Substitutions in an antibody Fv against a bacterial virulence factor domain

The target is a bacterial virulence factor domain-containing protein, or possibly one domain of it.

Target sequence: MAHYQVLYWDDIPTQVKAWDEFDEAKVQLDPVFMERVDARAQKEGKIDSASYLGAFKWSDPQEREGEADDVADELKLELEAKYL

Starting Fv: VH: EVQLVESGPALVKPTQTLTLTCSFSGFSLSTSGVRVSWIRQPPGKALEWLALIRERNGGDYITYSSSLKTRLTISKDTSKSQVVLTMTNMDPVDTATYYCARTLKRSSPSDPPKPLWGRGTLVTVSS VL: QPVLTQPPSASGTPGQRVTISCSGSSSDIRYTSVSWYQQVPGTAPKLLIYGNSKRASGVPDRFSGSKSATSASLAISGLQSEDEADYYCAAIIDFDDFDRVFGGGTKLTVL

Predicted complex (target, then binder):
Amino acid sequence: MAHYQVLYWDDIPTQVKAWDEFDEAKVQLDPVFMERVDARAQKEGKIDSASYLGAFKWSDPQEREGEADDVADELKLELEAKYL
Amino acid sequence: EVQLVESGPALVKPTQTLTLTCSFSGFSLSTSGVRVSWIRQPPGKALEWLALIRERNGGDYITYSSSLKTRLTISKDTSKSQVVLTMTNMDPVDTATYYCARTLKRSSPSDPPKPLWGRGTLVTVSS
Amino acid sequence: QPVLTQPPSASGTPGQRVTISCSGSSSDIRYTSVSWYQQVPGTAPKLLIYGNSKRASGVPDRFSGSKSATSASLAISGLQSEDEADYYCAAIIDFDDFDRVFGGGTKLTVL
Repeated sequence: MAHYQVLYWDDIPTQVKAWDEFDEAKVQLDPVFMERVDARAQKEGKIDSASYLGAFKWSDPQEREGEADDVADELKLELEAKYL
Repeated sequence: EVQLVESGPALVKPTQTLTLTCSFSGFSLSTSGVRVSWIRQPPGKALEWLALIRERNGGDYITYSSSLKTRLTISKDTSKSQVVLTMTNMDPVDTATYYCARTLKRSSPSDPPKPLWGRGTLVTVSS
Repeated sequence: QPVLTQPPSASGTPGQRVTISCSGSSSDIRYTSVSWYQQVPGTAPKLLIYGNSKRASGVPDRFSGSKSATSASLAISGLQSEDEADYYCAAIIDFDDFDRVFGGGTKLTVL
């Protein structure tokens, strides 16, 4: 069983991290997601360092069956499929 | 038979660099899912994790203890079946038994893990 | 600095049940899996429990583990003289740097 968190900029997912007692992994989502973050930051005027960085938030930790690296990779694909 | 053996100097002077080698026999470091860690234990004290190296996405993934990361370097040499740990600026508080350990990625999350530890090597840091 | 706190010692007589606790801050233990290691003096540690409650291969069923939101526990039922050893809990506590942390250890004496 692994735990995981998703890094969101507002409601846009950008990264997944996962861990268990033996291993951990971080994975970036497809670069298009950061392109969407940057476009929305420009549109909403969140372009100074404090506003831009302050919109990044990790979700609460959740559990998923699997090893950490597999969970991170599966979540990346699921999030990409959901939002691409 | 799969074995891990730690090797290195038994005595190191303060400020010197420690180099420890973990030698593997009975399996290949190129095997998928191999994870290698270093852990130390000062005499009579608790275990302390130092570093991890494994393959991820075609490259080496490395994690260090955050309190020691500026002093540690871990690498692997698959052709020699070795993992090497280097620790700089040794101090008497670094006196410990140093262990290497291996885990394998499990085929199922419900499978029991079977970690394998070396016997450890004592490193004394003294002038 | 995140720590895992264990009692420094525990004791029991043969046949008894003994528990060893492992405490972190409530948020640290809540969101991580705990493992337990046995170390007989002069030897390398041996994994007993992983995933909070699952026994590693070859570990007798008199060893069991559990976890709540605030602590983990190792229980040894039917205590035997060969159970005299040091016991360590371990977990990843820092989810930014993924530091793996061992507890301070508990010396179990079998009387």

The site centres on an acidic loop, D20 to E24, with the aromatic F22 in its middle. The flanking strands present K17, W19 and K26, and a second acidic patch runs from E65 and E67 into a helix bearing D69, D70 and D73. Binder residues are marked HC or LC for heavy or light chain, unmarked residues belong to the target, and numbering is sequential along each chain.

Every structure and binding effect here is a computed estimate, presumably sensible but never measured. Each candidate is compared with the current lead, initially the starting Fv.

Candidate 1. Following HC R56->Y in CDR-H2, the complex shows impaired predicted binding. The arginine forms a salt bridge with D73. Tyrosine hydrogen-bonds to that carboxylate and lies against A25, V27 and D69, but the added surface apparently cannot replace a positive charge beside this acidic helix.

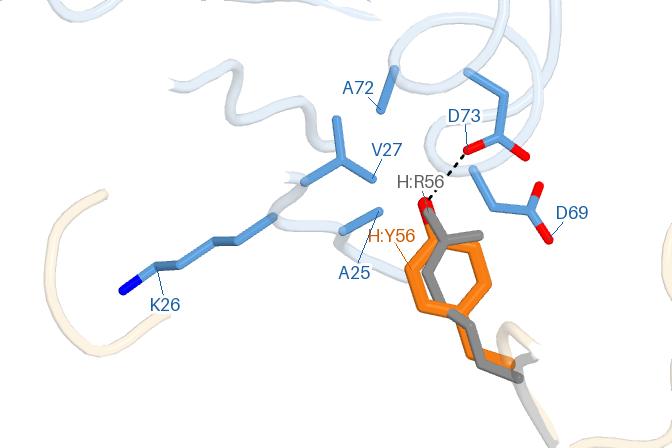
HC R56->Y near target A25, V27, D69 and D73, with the old side chain gray, the new one orange and target residues blue. The close-ups each come from a single predicted structure, whose polar contacts are dashed; a bond that most other predictions lack is treated as absent in the text.

Candidate 2. With LC F95->R in CDR-L3, the binder is predicted to roughly match the lead. Arginine keeps both the backbone hydrogen bond to K17 and the contact with W19. Its long stem can presumably cover the indole in place of a ring. The lead stays.

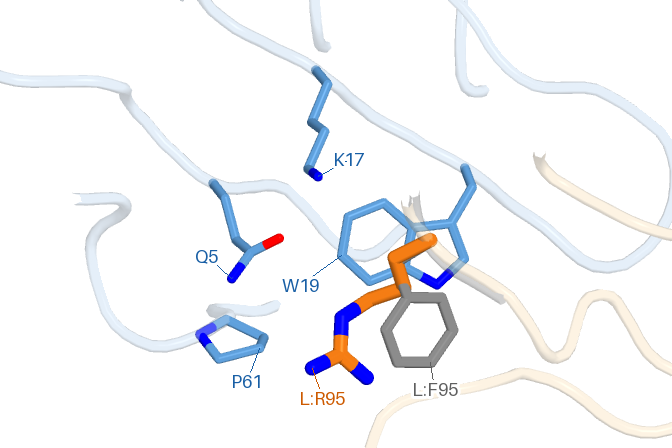
LC F95->R beside target K17 and W19.

Candidate 3. Under LC R30->S in CDR-L1, computed affinity hardly moves. Either side chain only grazes H3, so this peripheral charge seems to contribute little, and the substitution is not kept.

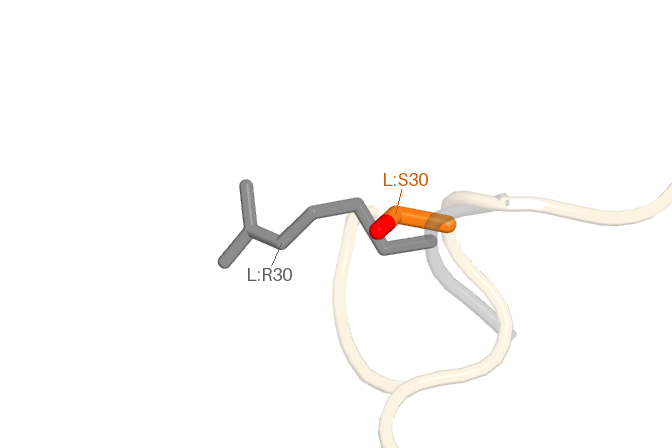
LC R30->S, with no target residue near enough to draw.

Candidate 4. Per the model, HC R54->H with LC R30->S, Y50->A and D96->E probably impairs recognition. In CDR-H2, histidine hydrogen-bonds to D23 but gives up arginine's salt bridge there and its bond to the E24 backbone. LC E96, in CDR-L3, loses the aspartate's salt bridge to K17. Framework LC A50 still touches F22, and LC S30 remains marginal. The lost ion pairs are plausible causes, though this candidate cannot separate them.

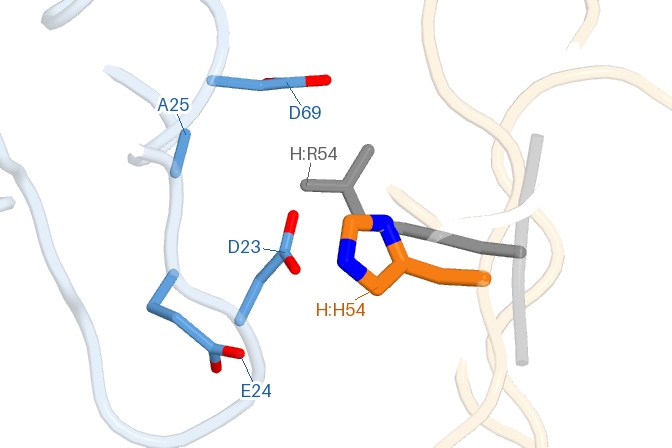
HC R54->H near target D23, E24 and D69.

Candidate 5. After LC Y31->L, T32->N, G51->Y and F95->W, the modelled complex binds less well. In CDR-L1, LC N32 settles against H3 and W19, while CDR-L2's LC Y51 reaches M1 and E63. However, LC L31 loses the tyrosine's backbone bond to W19 and its contact with P61, LC W95 leaves W19, and LC D96 parts from K17. The peripheral gains may not repay the looser hold on that strand.

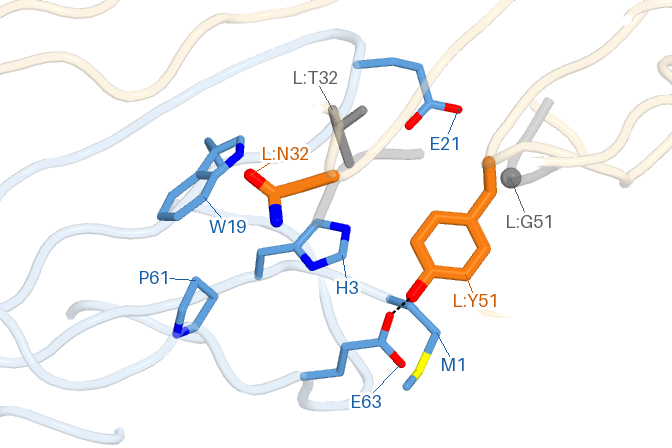
LC G51->Y and T32->N among target M1, H3, W19, E21 and E63.

Candidate 6. Carrying HC L52->I, R56->K, R106->S and P113->T, the binder appears about level with the lead in prediction. HC K56 leaves D73 for a salt bridge with D23 and a bond to the E24 backbone. In CDR-H3, HC S106 loses the salt bridge to E67 but keeps the backbone bond, and HC T113 meets F22 as proline does. HC I52 stays marginal. Gains and losses may cancel, and none of these is adopted.

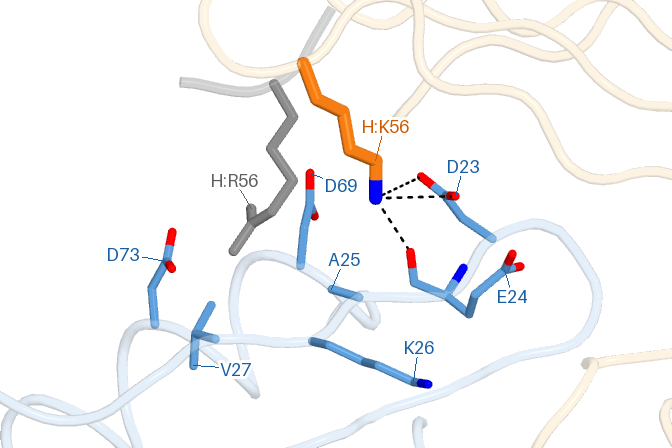
HC R56->K near target D23, E24 and D73.

Candidate 7. Under LC D96->N, predicted affinity stays about where it is. The salt bridge to K17 becomes a hydrogen bond, and a backbone bond to K26 appears. A neutral polar group of the same length evidently suffices, without displacing the lead.

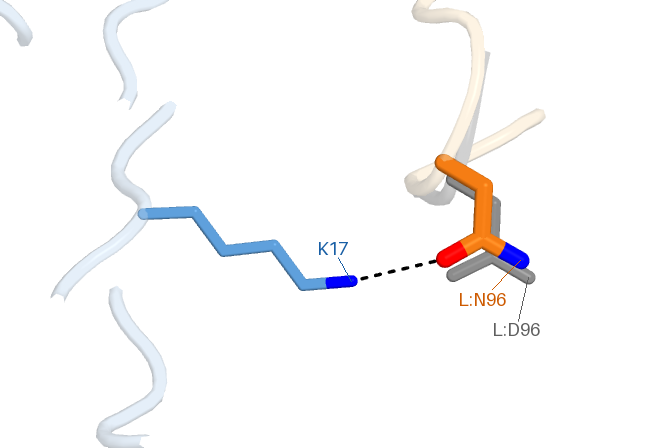
LC D96->N beside target K17.

Candidate 8. In the model, HC R106->Q with LC T32->V, F95->Y and R100->T probably leaves recognition intact. None of the new residues holds a steady contact, so the old links from HC R106 to E67, LC F95 to K17 and W19, and LC R100 to the E21 and F22 backbone disappear. The pose shifts, pairing HC K105 with E67 and LC K54 with E21. Those salt bridges may compensate, but the contacts do not fully explain the tie. The lead is unchanged.

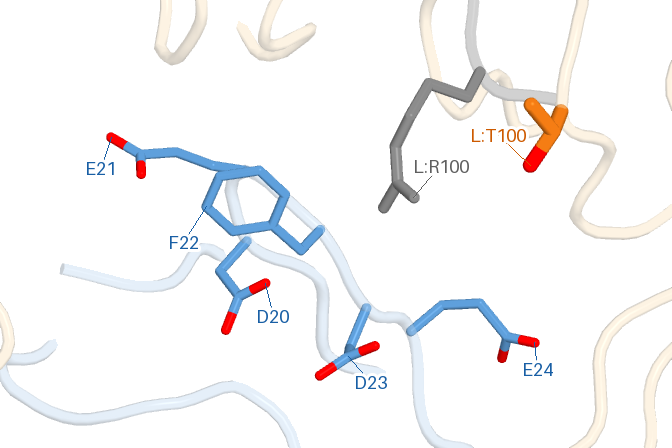
LC R100->T near target E21, F22 and D23.

Candidate 9. Following HC R35->P and R106->K with LC S33->T and G51->L, predicted binding deteriorates sharply. The Fv cannot be placed reliably, so there are no new contacts to read. In the lead, HC R35 of CDR-H1 bridges D23 and E67, HC R106 also binds E67, and LC S33 and G51 meet E21. Proline removes a central charge and constrains the backbone, making it a suspect, but it is not tested alone.

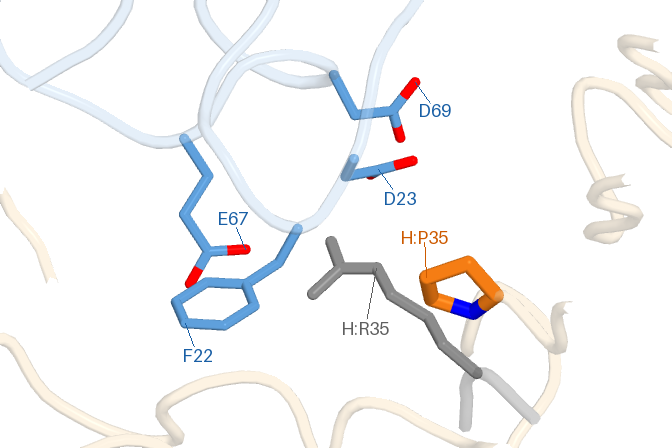
HC R35->P near target F22, D23 and E67.

Candidate 10. With HC Y61->F and LC R30->V, G51->R and F98->Y in place, the binder is expected to fall far below the lead. HC F61 lacks the hydroxyl that bonds to E24. In CDR-L3, LC Y98 keeps E24 and K26 but loses the phenylalanine's contact with K17 and W19. LC R51 gains a salt bridge to E65, while LC V30 makes no lasting contact. The losses may contribute, though they do not clearly account for so large a drop.

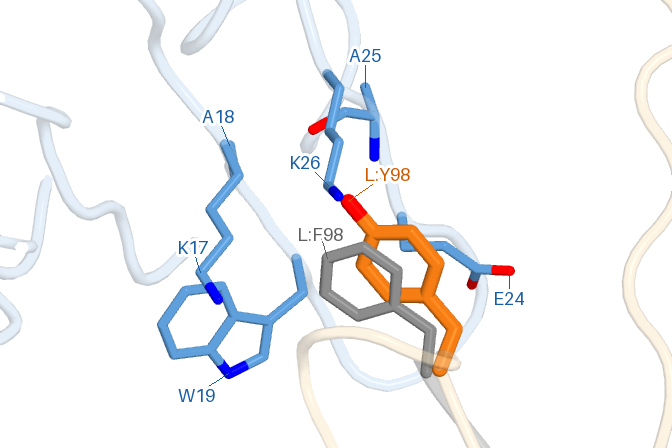
LC F98->Y among target K17, W19, E24 and K26.

Candidate 11. Under LC S33->D in CDR-L1, modelled affinity is essentially unchanged. Aspartate rests against E21 as serine does, now placing like charges together. The contacts do not show why this is tolerated, and it is not retained.

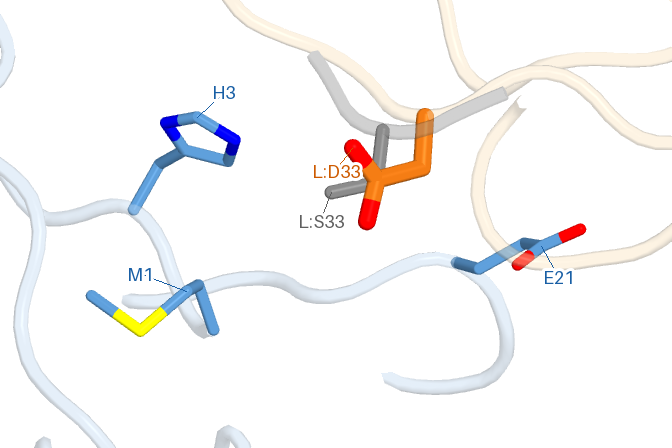
LC S33->D near target M1, H3 and E21.

Candidate 12. Per the model, HC P115->V in CDR-H3 probably enhances recognition. Proline has no steady target contact, whereas valine sits against F22, plausibly burying more of that ring. Elsewhere, E24 trades HC Y61 for a salt bridge with HC R54. This becomes the current lead.

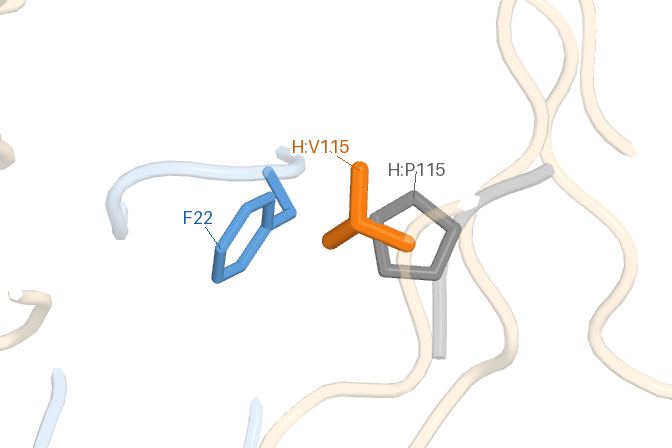
HC P115->V beside target F22.

Candidate 13. Following HC R56->Y on this new background, the complex shows weaker predicted binding. Tyrosine keeps the contact with A25 and adds D69, but again reduces the D73 salt bridge to a hydrogen bond. The repeat supports a preference for positive charge here.

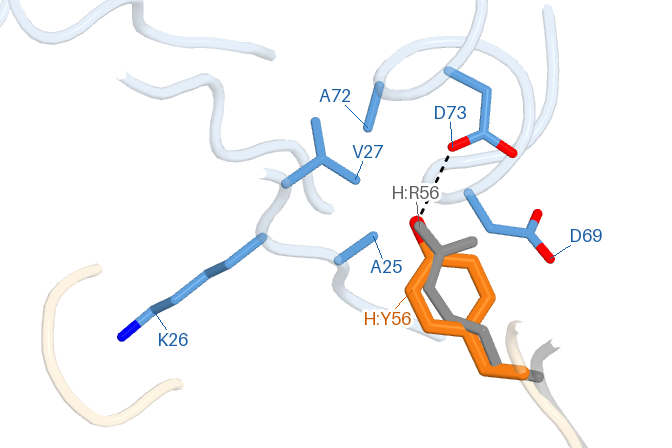
HC R56->Y near target A25, D69 and D73.

Candidate 14. With HC R54->H alone, the binder is predicted to underperform the lead. Histidine still touches and hydrogen-bonds to D23, but the salt bridges to D23 and E24 and the bond to the E24 backbone go. Shorter and mostly neutral, it seems a poor replacement against clustered carboxylates.

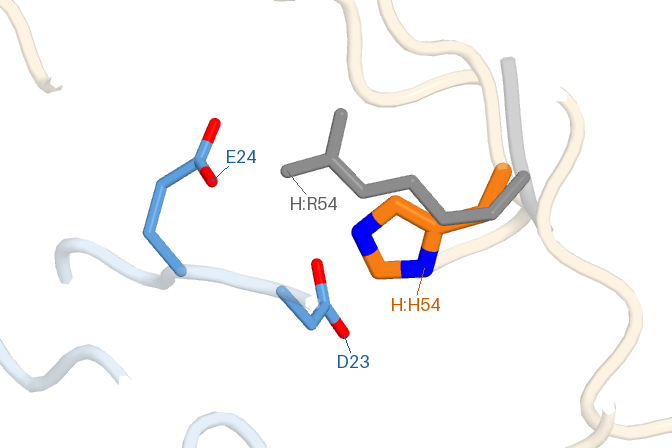
HC R54->H beside target D23 and E24.

Candidate 15. Under LC F98->W, computed affinity moves downward. Tryptophan retains K17, W19 and E24 but loses K26, as does the backbone of LC D96, and HC R54 releases E24. As with tyrosine earlier, a larger side chain covers less of this patch, suggesting that phenylalanine fits it best.

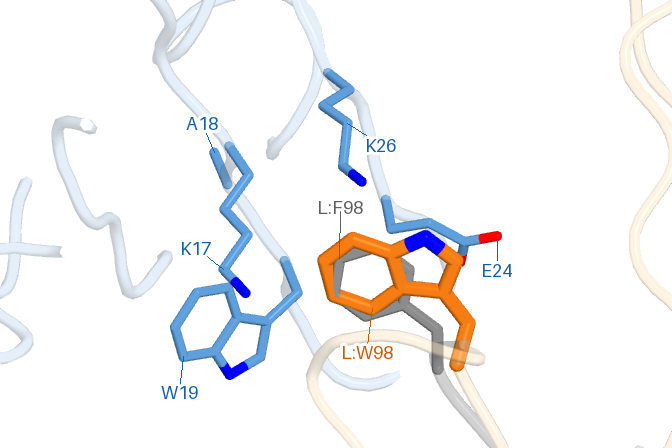
LC F98->W among target K17, W19, E24 and K26.

Candidate 16. In the model, HC P113->R and K114->E with LC S33->N and D97->T probably improve recognition. HC R113 preserves proline's contact with F22 and adds salt bridges to D20, E21 and E67. LC N33 adds hydrogen bonds to E21 and the M1 backbone. HC 114 and LC 97 make no steady contact before or after, while HC R54 and R56 pick up D69. The new polar bonds offer a reasonable explanation, though no substitution is isolated. The whole set is carried forward.

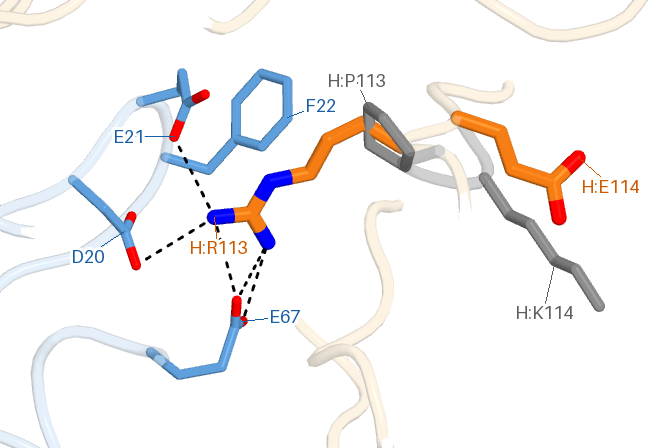
HC P113->R and K114->E with target D20, E21, F22 and E67.

Candidate 16 is the best overall, combining HC P113->R, K114->E and P115->V with LC S33->N and D97->T. Its interface is confidently modelled, and its predicted binding is far better than that of the starting Fv.

Final Fv: VH: EVQLVESGPALVKPTQTLTLTCSFSGFSLSTSGVRVSWIRQPPGKALEWLALIRERNGGDYITYSSSLKTRLTISKDTSKSQVVLTMTNMDPVDTATYYCARTLKRSSPSDPREVLWGRGTLVTVSS VL: QPVLTQPPSASGTPGQRVTISCSGSSSDIRYTNVSWYQQVPGTAPKLLIYGNSKRASGVPDRFSGSKSATSASLAISGLQSEDEADYYCAAIIDFDTFDRVFGGGTKLTVL

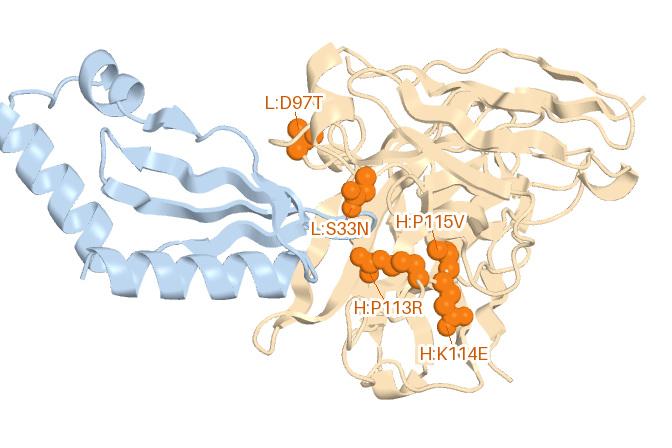
The final complex, with the target pale blue, the binder pale orange and side chains that differ from the start as orange spheres.

For this target, the predictions favor long, positively charged side chains facing the acidic loop and helix. HC R35, R54, R56, K105 and R113 together cover D20, E21, D23, E67, D69, D70 and D73, with the clearest evidence at HC 54 and 56. They also favor nonpolar contact around F22, notably valine at HC 115, and phenylalanine at LC 98 across K17, W19 and E24. Polar groups such as HC Y61 and LC N33 complete the interface at E24 and E21. LC 30, 95 and 96 tolerate some change, as HC 106 does in combination.

The predictions argue against histidine at HC 54, tyrosine at HC 56 and larger aromatics at LC 98. Proline at HC 35 and bulky replacements for LC G51 also merit caution, although they appear only alongside other substitutions.